The target is 4a-hydroxytetrahydrobiopterin dehydratase from Methanomicrobiales, and the binder is a nanobody.

Target sequence: MECTPDQEGLAPLTRREIADLKSQVPDWRIEEGRLIRRFETAHFMDSIALVTEIARIAKEQEHYPDIRITEYRHVDVIWYSYRYGGITQNDLIMAAKVSAFAQSRSL

Starting nanobody sequence: QVQLVESGGGLVQPGGRLRLSCAASGFRLLFDLMQWYRQSPGTERELVAAISSSGRTIDYGDSVKGRFTISRDNAKTTVYLEMNSLKPEDTATYYCSAKFLELEYWGRGTQVTVSS

Predicted complex (target, then binder):
Amino acid sequence: MECTPDQEGLAPLTRREIADLKSQVPDWRIEEGRLIRRFETAHFMDSIALVTEIARIAKEQEHYPDIRITEYRHVDVIWYSYRYGGITQNDLIMAAKVSAFAQSRSL
Amino acid sequence: QVQLVESGGGLVQPGGRLRLSCAASGFRLLFDLMQWYRQSPGTERELVAAISSSGRTIDYGDSVKGRFTISRDNAKTTVYLEMNSLKPEDTATYYCSAKFLELEYWGRGTQVTVSS
């Protein structure tokens, strides 16, 4: 799985495309037009380690999430393409990559 | 409805060349992987070549390395296979495949026959 470079004219997914493709990323939910997954960790440093690994995945693909750590142990990973004003196929690809990583770590 | 249509197959002499094309329709997004497979009677379908959406990742089956070249035109949603130095062993039905995440689509195939 590889993200498409931004200059290739990406457009937000339509409602129909989201309905057709959401099952490909079942652990992610759509809230306010964003693709979101919350992780729970045991300790604050585990939250930082998780963020660091997600950052490496994002850097490899040059497509970056919003990330929030709250209550030291809640890590929200949020995919949204600000350049295009919506969820694009690259957000789905990145969500799938993070899901594969999470599965490999039993998260 | 997603459709993949292969073309460019035919009969060619050993040492010859062919160019296969596979045009996809009915999918607005960019497939993250496009591939060529082939199958001869009595054998399993084998990977010939694969190319990622960016073109940065390309893979070839061992038996075709150096002779075949895969490329894609994302604007036309089309993948190509340039086949050079064709051998009788390359005789097969060639199938196009396109993937987005776990979704996978196949064409009906095009016959390539290498014979004198």

Everything below is computed, structures and outcomes alike: each change is judged by how a structure prediction model rates the interface, not by a laboratory assay. Residues are numbered sequentially along each chain, not by an antibody scheme.

The first variant is p.Ser52Glu, in CDR2 of the nanobody. In the starting design, which serves as the current lead, Ser52 hydrogen-bonds to the target's Glu2 and rests against it. With the change, predicted affinity decreases plainly, and the lead is kept. Glu52 now sits close to Glu2 with the same negative charge, and the hydrogen bonds that the binder's Ser54 and Thr57 made to Glu2 disappear as well. Repulsion between the two acids is the likely reason: a small hydroxyl can share this spot with Glu2, while a second carboxylate cannot do so comfortably.

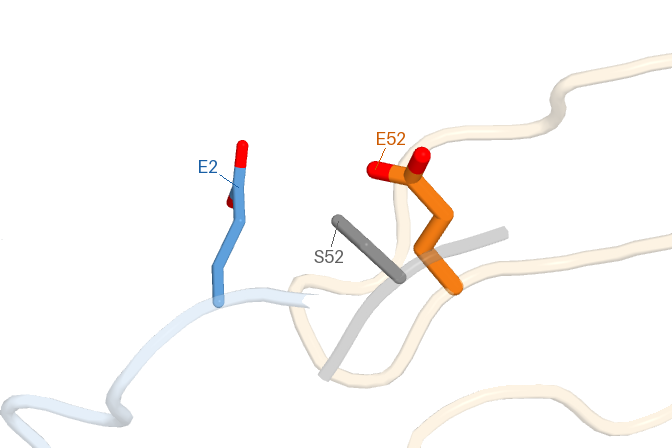
Close-up of p.Ser52Glu beside target residue Glu2, with the old side chain in gray, the new one in orange and the target in blue. Dashes in these pictures mark polar contacts in a single prediction; the description keeps to bonds found in a majority of the models.

The next variant, p.Asp32Ser, moves to CDR1. Asp32 lies against the target's Met1. The predicted effect is strongly negative, and the change is dropped. The model no longer places the binder reliably, so there are no new contacts to read. Serine is shorter than aspartate and carries no charge, and either loss could matter; the contacts alone do not explain so large a drop.

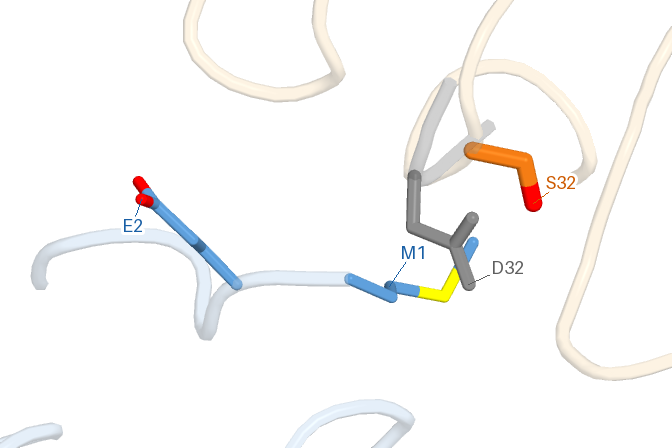
Close-up of p.Asp32Ser, with target residues Met1 and Glu2.

Back in CDR2, the variant p.Ser54Glu replaces another serine that hydrogen-bonds to the target's Glu2. By the model, it is less likely to bind, by a plain margin, and the current lead stands. No dependable arrangement emerges for Glu54, so the cause has to be inferred: as at position 52, the change brings a negative charge towards a target residue that is already negative.

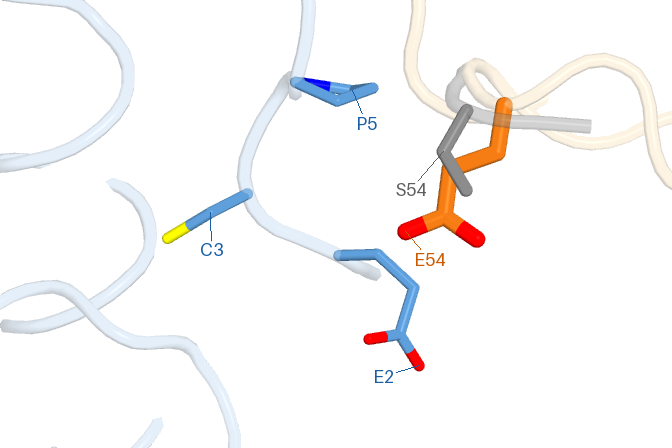
Close-up of p.Ser54Glu, with target residues Glu2, Cys3 and Pro5.

In p.Leu29Thr, the changed residue is in CDR1, where Leu29 packs against the target's Leu13 and the carbon chain of Gln89. Predicted binding is much weaker, and leucine is retained. The binding arrangement becomes uncertain in the model. Threonine is smaller and more polar than leucine, so it probably fills this greasy contact less well.

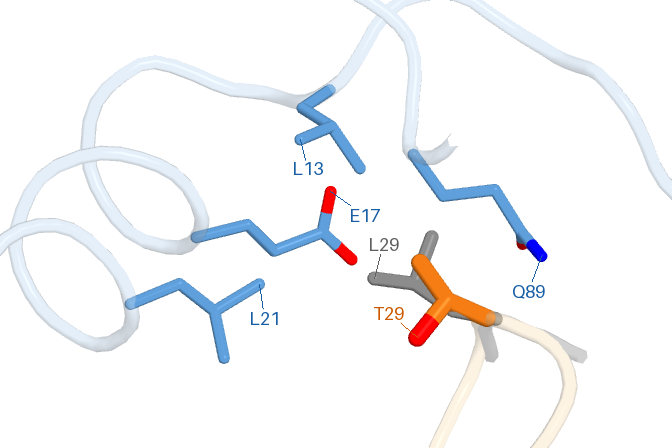
Close-up of p.Leu29Thr, with target residues Leu13, Glu17, Leu21 and Gln89.

The variant p.Glu102Pro falls in CDR3. Glu102 contributes through its backbone, which hydrogen-bonds to the target's Gln24; its side chain has no listed contact. Predicted affinity is far lower with proline, and the lead does not change. The model gives no trustworthy pose to compare. Proline has no backbone N–H and stiffens the chain, so it probably disturbs a stretch of loop whose backbone matters.

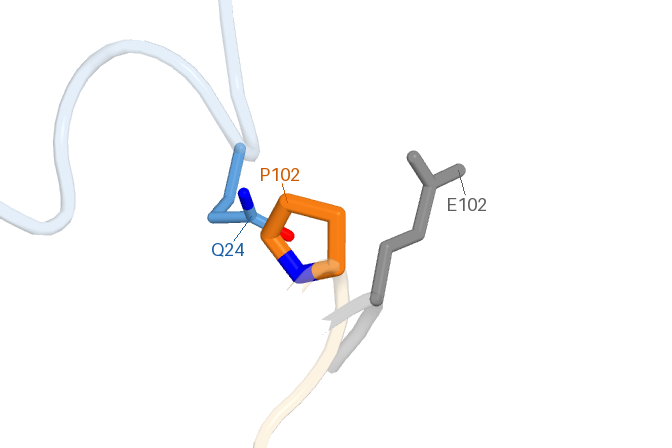
Close-up of p.Glu102Pro laid onto the earlier design's pose, with target residue Gln24.

Position 29 comes up again with p.Leu29Phe, which keeps the residue hydrophobic but makes it larger and aromatic. The leucine it replaces still touches the target's Leu13 and Gln89. The predicted effect is negative, and large, so this change is not carried forward either. The interface is again poorly defined. Since phenylalanine is certainly greasy enough, size or shape is the likelier problem: the space around Leu29 may not accept a bulky ring.

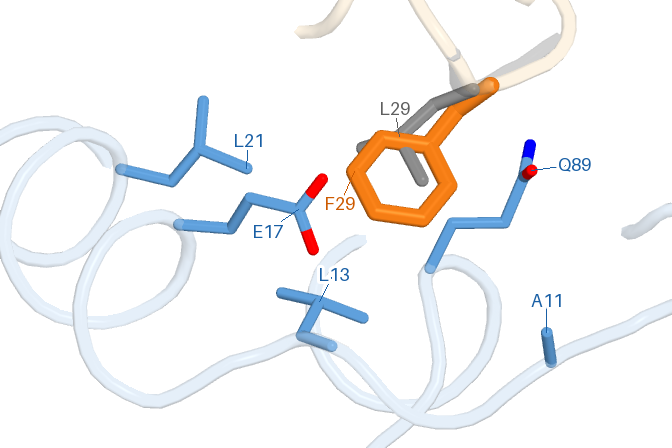
Close-up of p.Leu29Phe, with target residues Ala11, Leu13, Glu17, Leu21 and Gln89.

The variant p.Leu103Thr is at the end of CDR3, where Leu103 packs against the target's Gln24. It is much less likely to bind, by the model, and the current lead remains in place. No settled contacts replace the old one. Threonine offers less hydrophobic surface than leucine, which may loosen the contact with the carbon chain of Gln24.

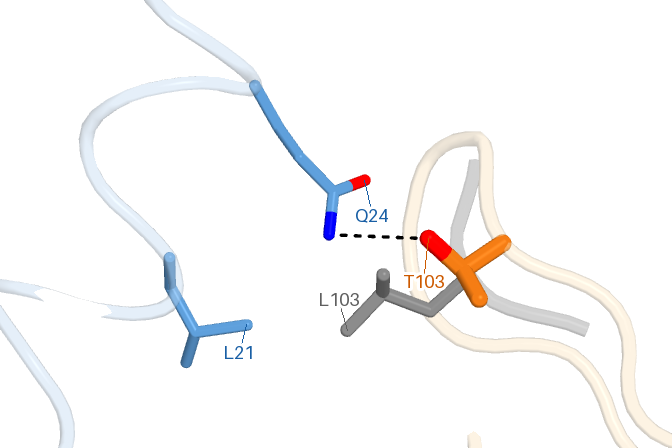
Close-up of p.Leu103Thr, with target residues Leu21 and Gln24.

The same position is then tested with a larger side chain, p.Leu103Phe, again replacing the leucine that lies on Gln24. Predicted affinity decreases sharply, and leucine stays. The model cannot settle the complex here either. The added bulk of the ring may be hard to fit, though without a firm pose this remains a guess.

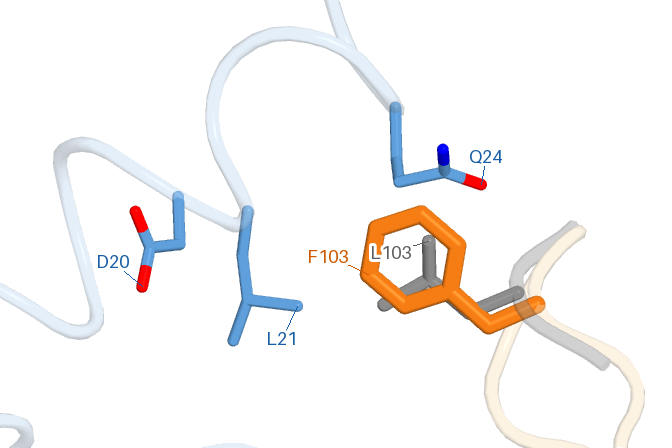
Close-up of p.Leu103Phe, with target residues Asp20, Leu21 and Gln24.

The variant p.Leu29Asn puts a polar amide where Leu29 meets the target's Leu13 and Gln89. Predicted binding is far weaker, and the change is rejected. Once more there is no reliable placement. Asparagine is close to leucine in size but strongly polar, so the likely cost is the loss of hydrophobic contact with Leu13.

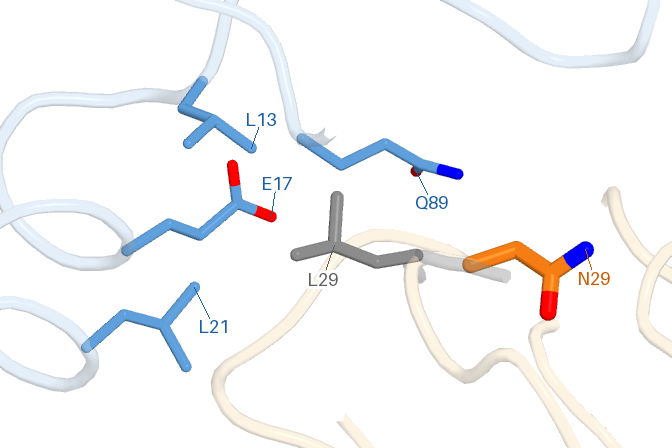
Close-up of p.Leu29Asn, with target residues Leu13, Glu17, Leu21 and Gln89.

In p.Leu30His, the change is one position further along CDR1. Leu30 packs against the target's Thr4, and its backbone hydrogen-bonds to Gln89. Predicted affinity increases by a large margin, and this variant becomes the current lead. The backbone bond to Gln89 is kept, while the His30 side chain hydrogen-bonds to the backbone of Glu8 and Gly9 and packs against Thr4, Glu8 and Gln89. Nearby, the binder's Ser53 gains contacts with Cys3 and Thr4, and Asp32 reaches Ile93. A plausible reason is that histidine is both flat and polar, so it can pack and hydrogen-bond at once, where leucine can only pack.

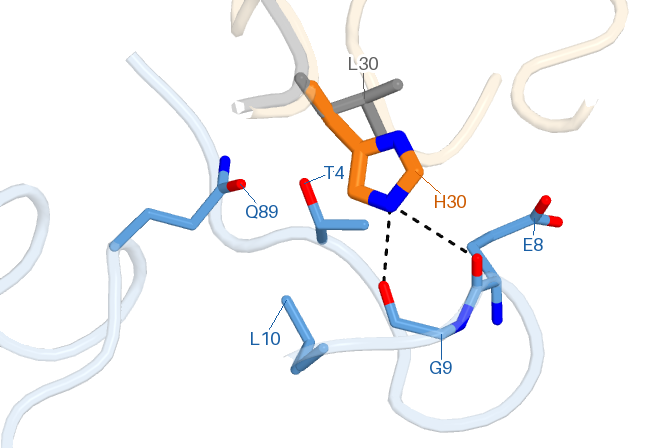
Close-up of p.Leu30His, with target residues Thr4, Glu8, Gly9, Leu10 and Gln89.

On this new lead, the variant p.Leu101Ile makes a subtle change in CDR3. Leu101 touches the target's Gln24 and Ile93. Predicted affinity is higher, a plain gain, and the change is carried forward. Ile101 now reaches Met1, Gln24, Leu92, Ile93 and Ala96. The binder's Asp32 also regains Met1, and the backbone of Leu103 forms a hydrogen bond to Gln24, although His30 no longer packs on Glu8. Leucine and isoleucine have the same number of carbons, so the benefit probably comes from shape: branching closer to the backbone seems to suit this hydrophobic patch.

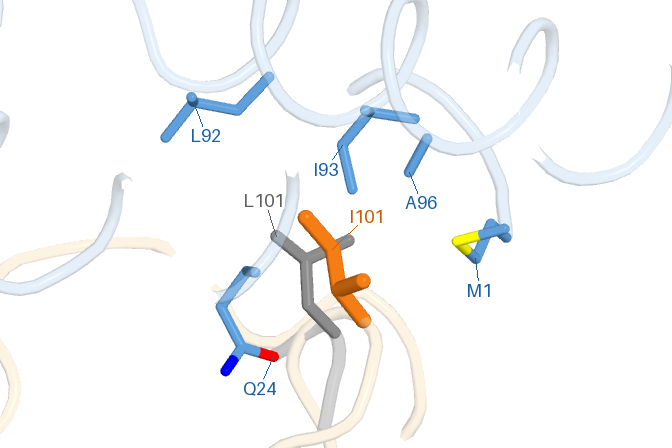
Close-up of p.Leu101Ile, with target residues Met1, Gln24, Leu92, Ile93 and Ala96.

The variant p.Gly55Arg adds a long, positively charged side chain in CDR2, where Gly55 makes no steady contact with the target. By the model, it is more likely to bind, again by a plain margin, and it becomes the current lead. Arg55 forms a salt bridge with the target's Glu8, and His30 packs on Glu8 again. In exchange, Ser53 loses its hydrogen bonds to the backbone of Glu2 and Cys3. The attraction between opposite charges likely outweighs that loss.

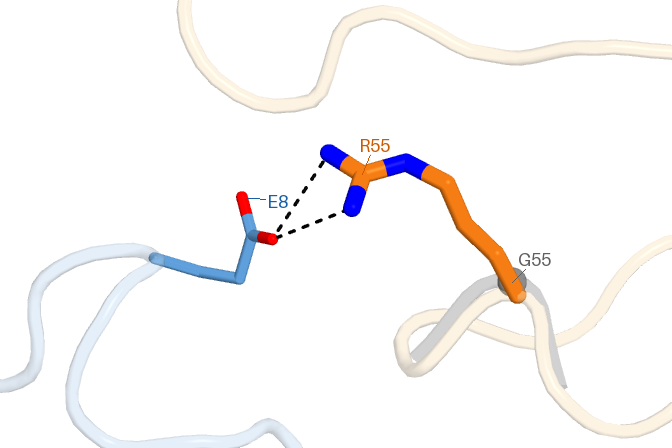
Close-up of p.Gly55Arg, with target residue Glu8.

The change p.Leu103Phe now returns in the improved background. Here Leu103 packs on the target's Gln24 and also hydrogen-bonds to it through its backbone. Predicted binding is weaker, plainly so, and the lead keeps its leucine. This time the pose is clear: Phe103 retains both contacts with Gln24 and adds packing on Leu21. The listed contacts therefore do not explain the decline; the strain of fitting a larger ring is one possibility.

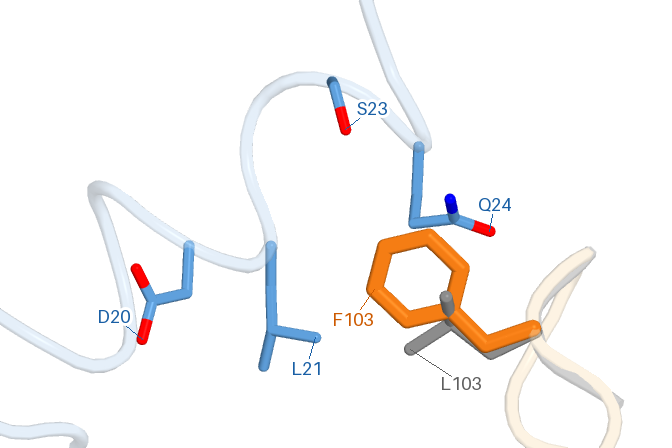
Close-up of p.Leu103Phe in the newer design, with target residues Asp20, Leu21, Ser23 and Gln24.

The variant p.Ser54Met revisits CDR2. Ser54 hydrogen-bonds to the target's Glu2 and packs on Pro5. The predicted effect is strongly negative, and serine is kept. Met54 still packs on Pro5 and now lies against Glu2, but it cannot replace the hydrogen bond. Ser53 also shifts, giving up its bond to Thr4 for one to the backbone of Cys3. The likely reason is that a greasy side chain leaves the charged Glu2 without a polar partner at this position.

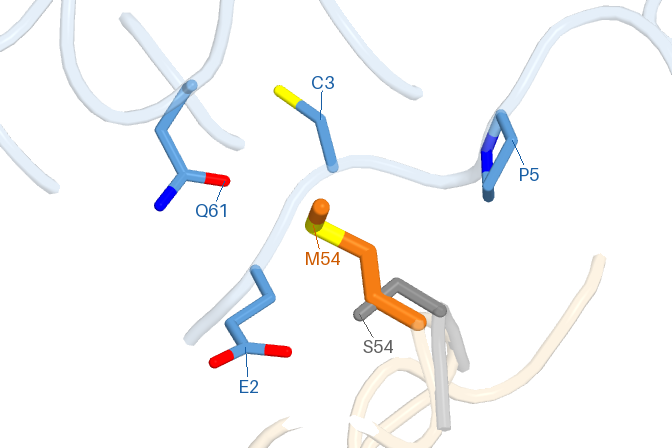
Close-up of p.Ser54Met, with target residues Glu2, Cys3, Pro5 and Gln61.

With p.Ile101Val, the CDR3 isoleucine that touches the target's Met1, Gln24, Leu92, Ile93 and Ala96 is trimmed by one carbon. Predicted affinity is plainly lower, and isoleucine stays. Val101 keeps Met1, Gln24 and Ala96 but loses Leu92 and Ile93. The shorter side chain probably fails to fill the hydrophobic patch.

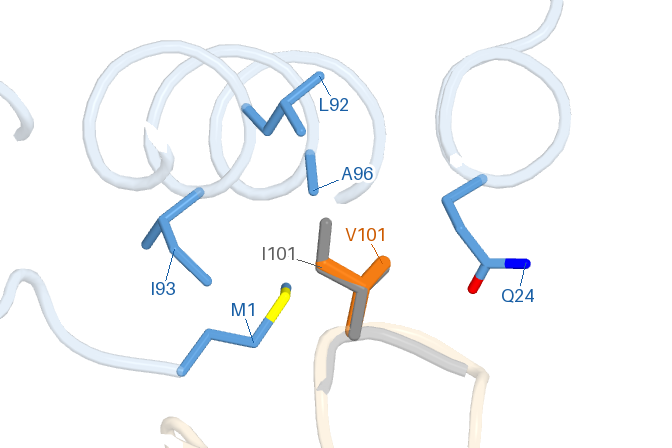
Close-up of p.Ile101Val, with target residues Met1, Gln24, Leu92, Ile93 and Ala96.

The variant p.Asp32Asn swaps the CDR1 acid for its neutral, similarly sized amide. Asp32 packs on the target's Met1 and Ile93. The model predicts a plain loss of affinity, and the change is not adopted. Asn32 stays against Ile93 but loses Met1. Because size hardly changes, the missing negative charge is the likeliest cause, though no listed contact shows what that charge does.

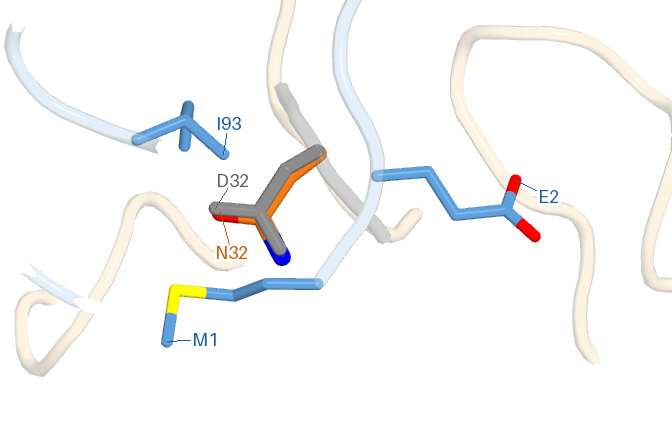
Close-up of p.Asp32Asn, with target residues Met1, Glu2 and Ile93.

The best design overall is therefore the starting nanobody with p.Leu30His/p.Gly55Arg/p.Leu101Ile. Its predicted binding is far stronger than that of the start, and the model is confident of its interface.

Final nanobody sequence: QVQLVESGGGLVQPGGRLRLSCAASGFRLHFDLMQWYRQSPGTERELVAAISSSRRTIDYGDSVKGRFTISRDNAKTTVYLEMNSLKPEDTATYYCSAKFIELEYWGRGTQVTVSS

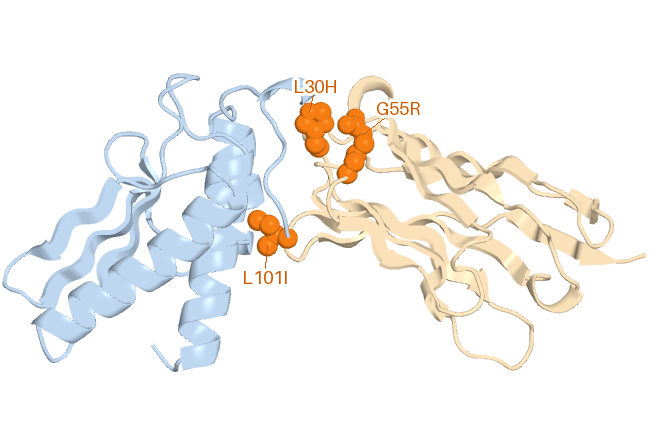
The whole final complex, with the target in pale blue, the binder in pale orange and the side chains that differ from the start as orange spheres.

For this target, the predictions favor a binder that matches a mixed surface, with acidic residues beside hydrophobic ones. Around target residues Glu2 and Glu8, CDR2 does best with small hydroxyl side chains at 52 and 54 and a positive charge at 55. Glutamate is unfavorable at both serine positions, and methionine is worse still at 54. In CDR1, histidine at 30 suits the stretch from Thr4 to Gly9 by combining packing with hydrogen bonds, and Arg28 holds a salt bridge to Glu17 in the final model, though no variant tests it.

The hydrophobic contacts appear to need a close fit as well as greasiness. Position 29 favors leucine over smaller, polar or aromatic replacements. Position 101 favors isoleucine, with leucine and valine both predicted to be weaker. Position 103 favors leucine over threonine and, in two backgrounds, over phenylalanine. Phe100, untested here, packs on Leu21, Gln89, Leu92 and Ile93 and is a sensible residue to keep.

Two positions call for caution. Asp32 appears to need its acid, for reasons the contacts leave open, and proline is best avoided at 102, where the backbone meets Gln24. In short, the predictions favor placing positive or small polar groups near the target's acids, keeping further negative charge away from Glu2, and filling the hydrophobic patch snugly without adding bulk.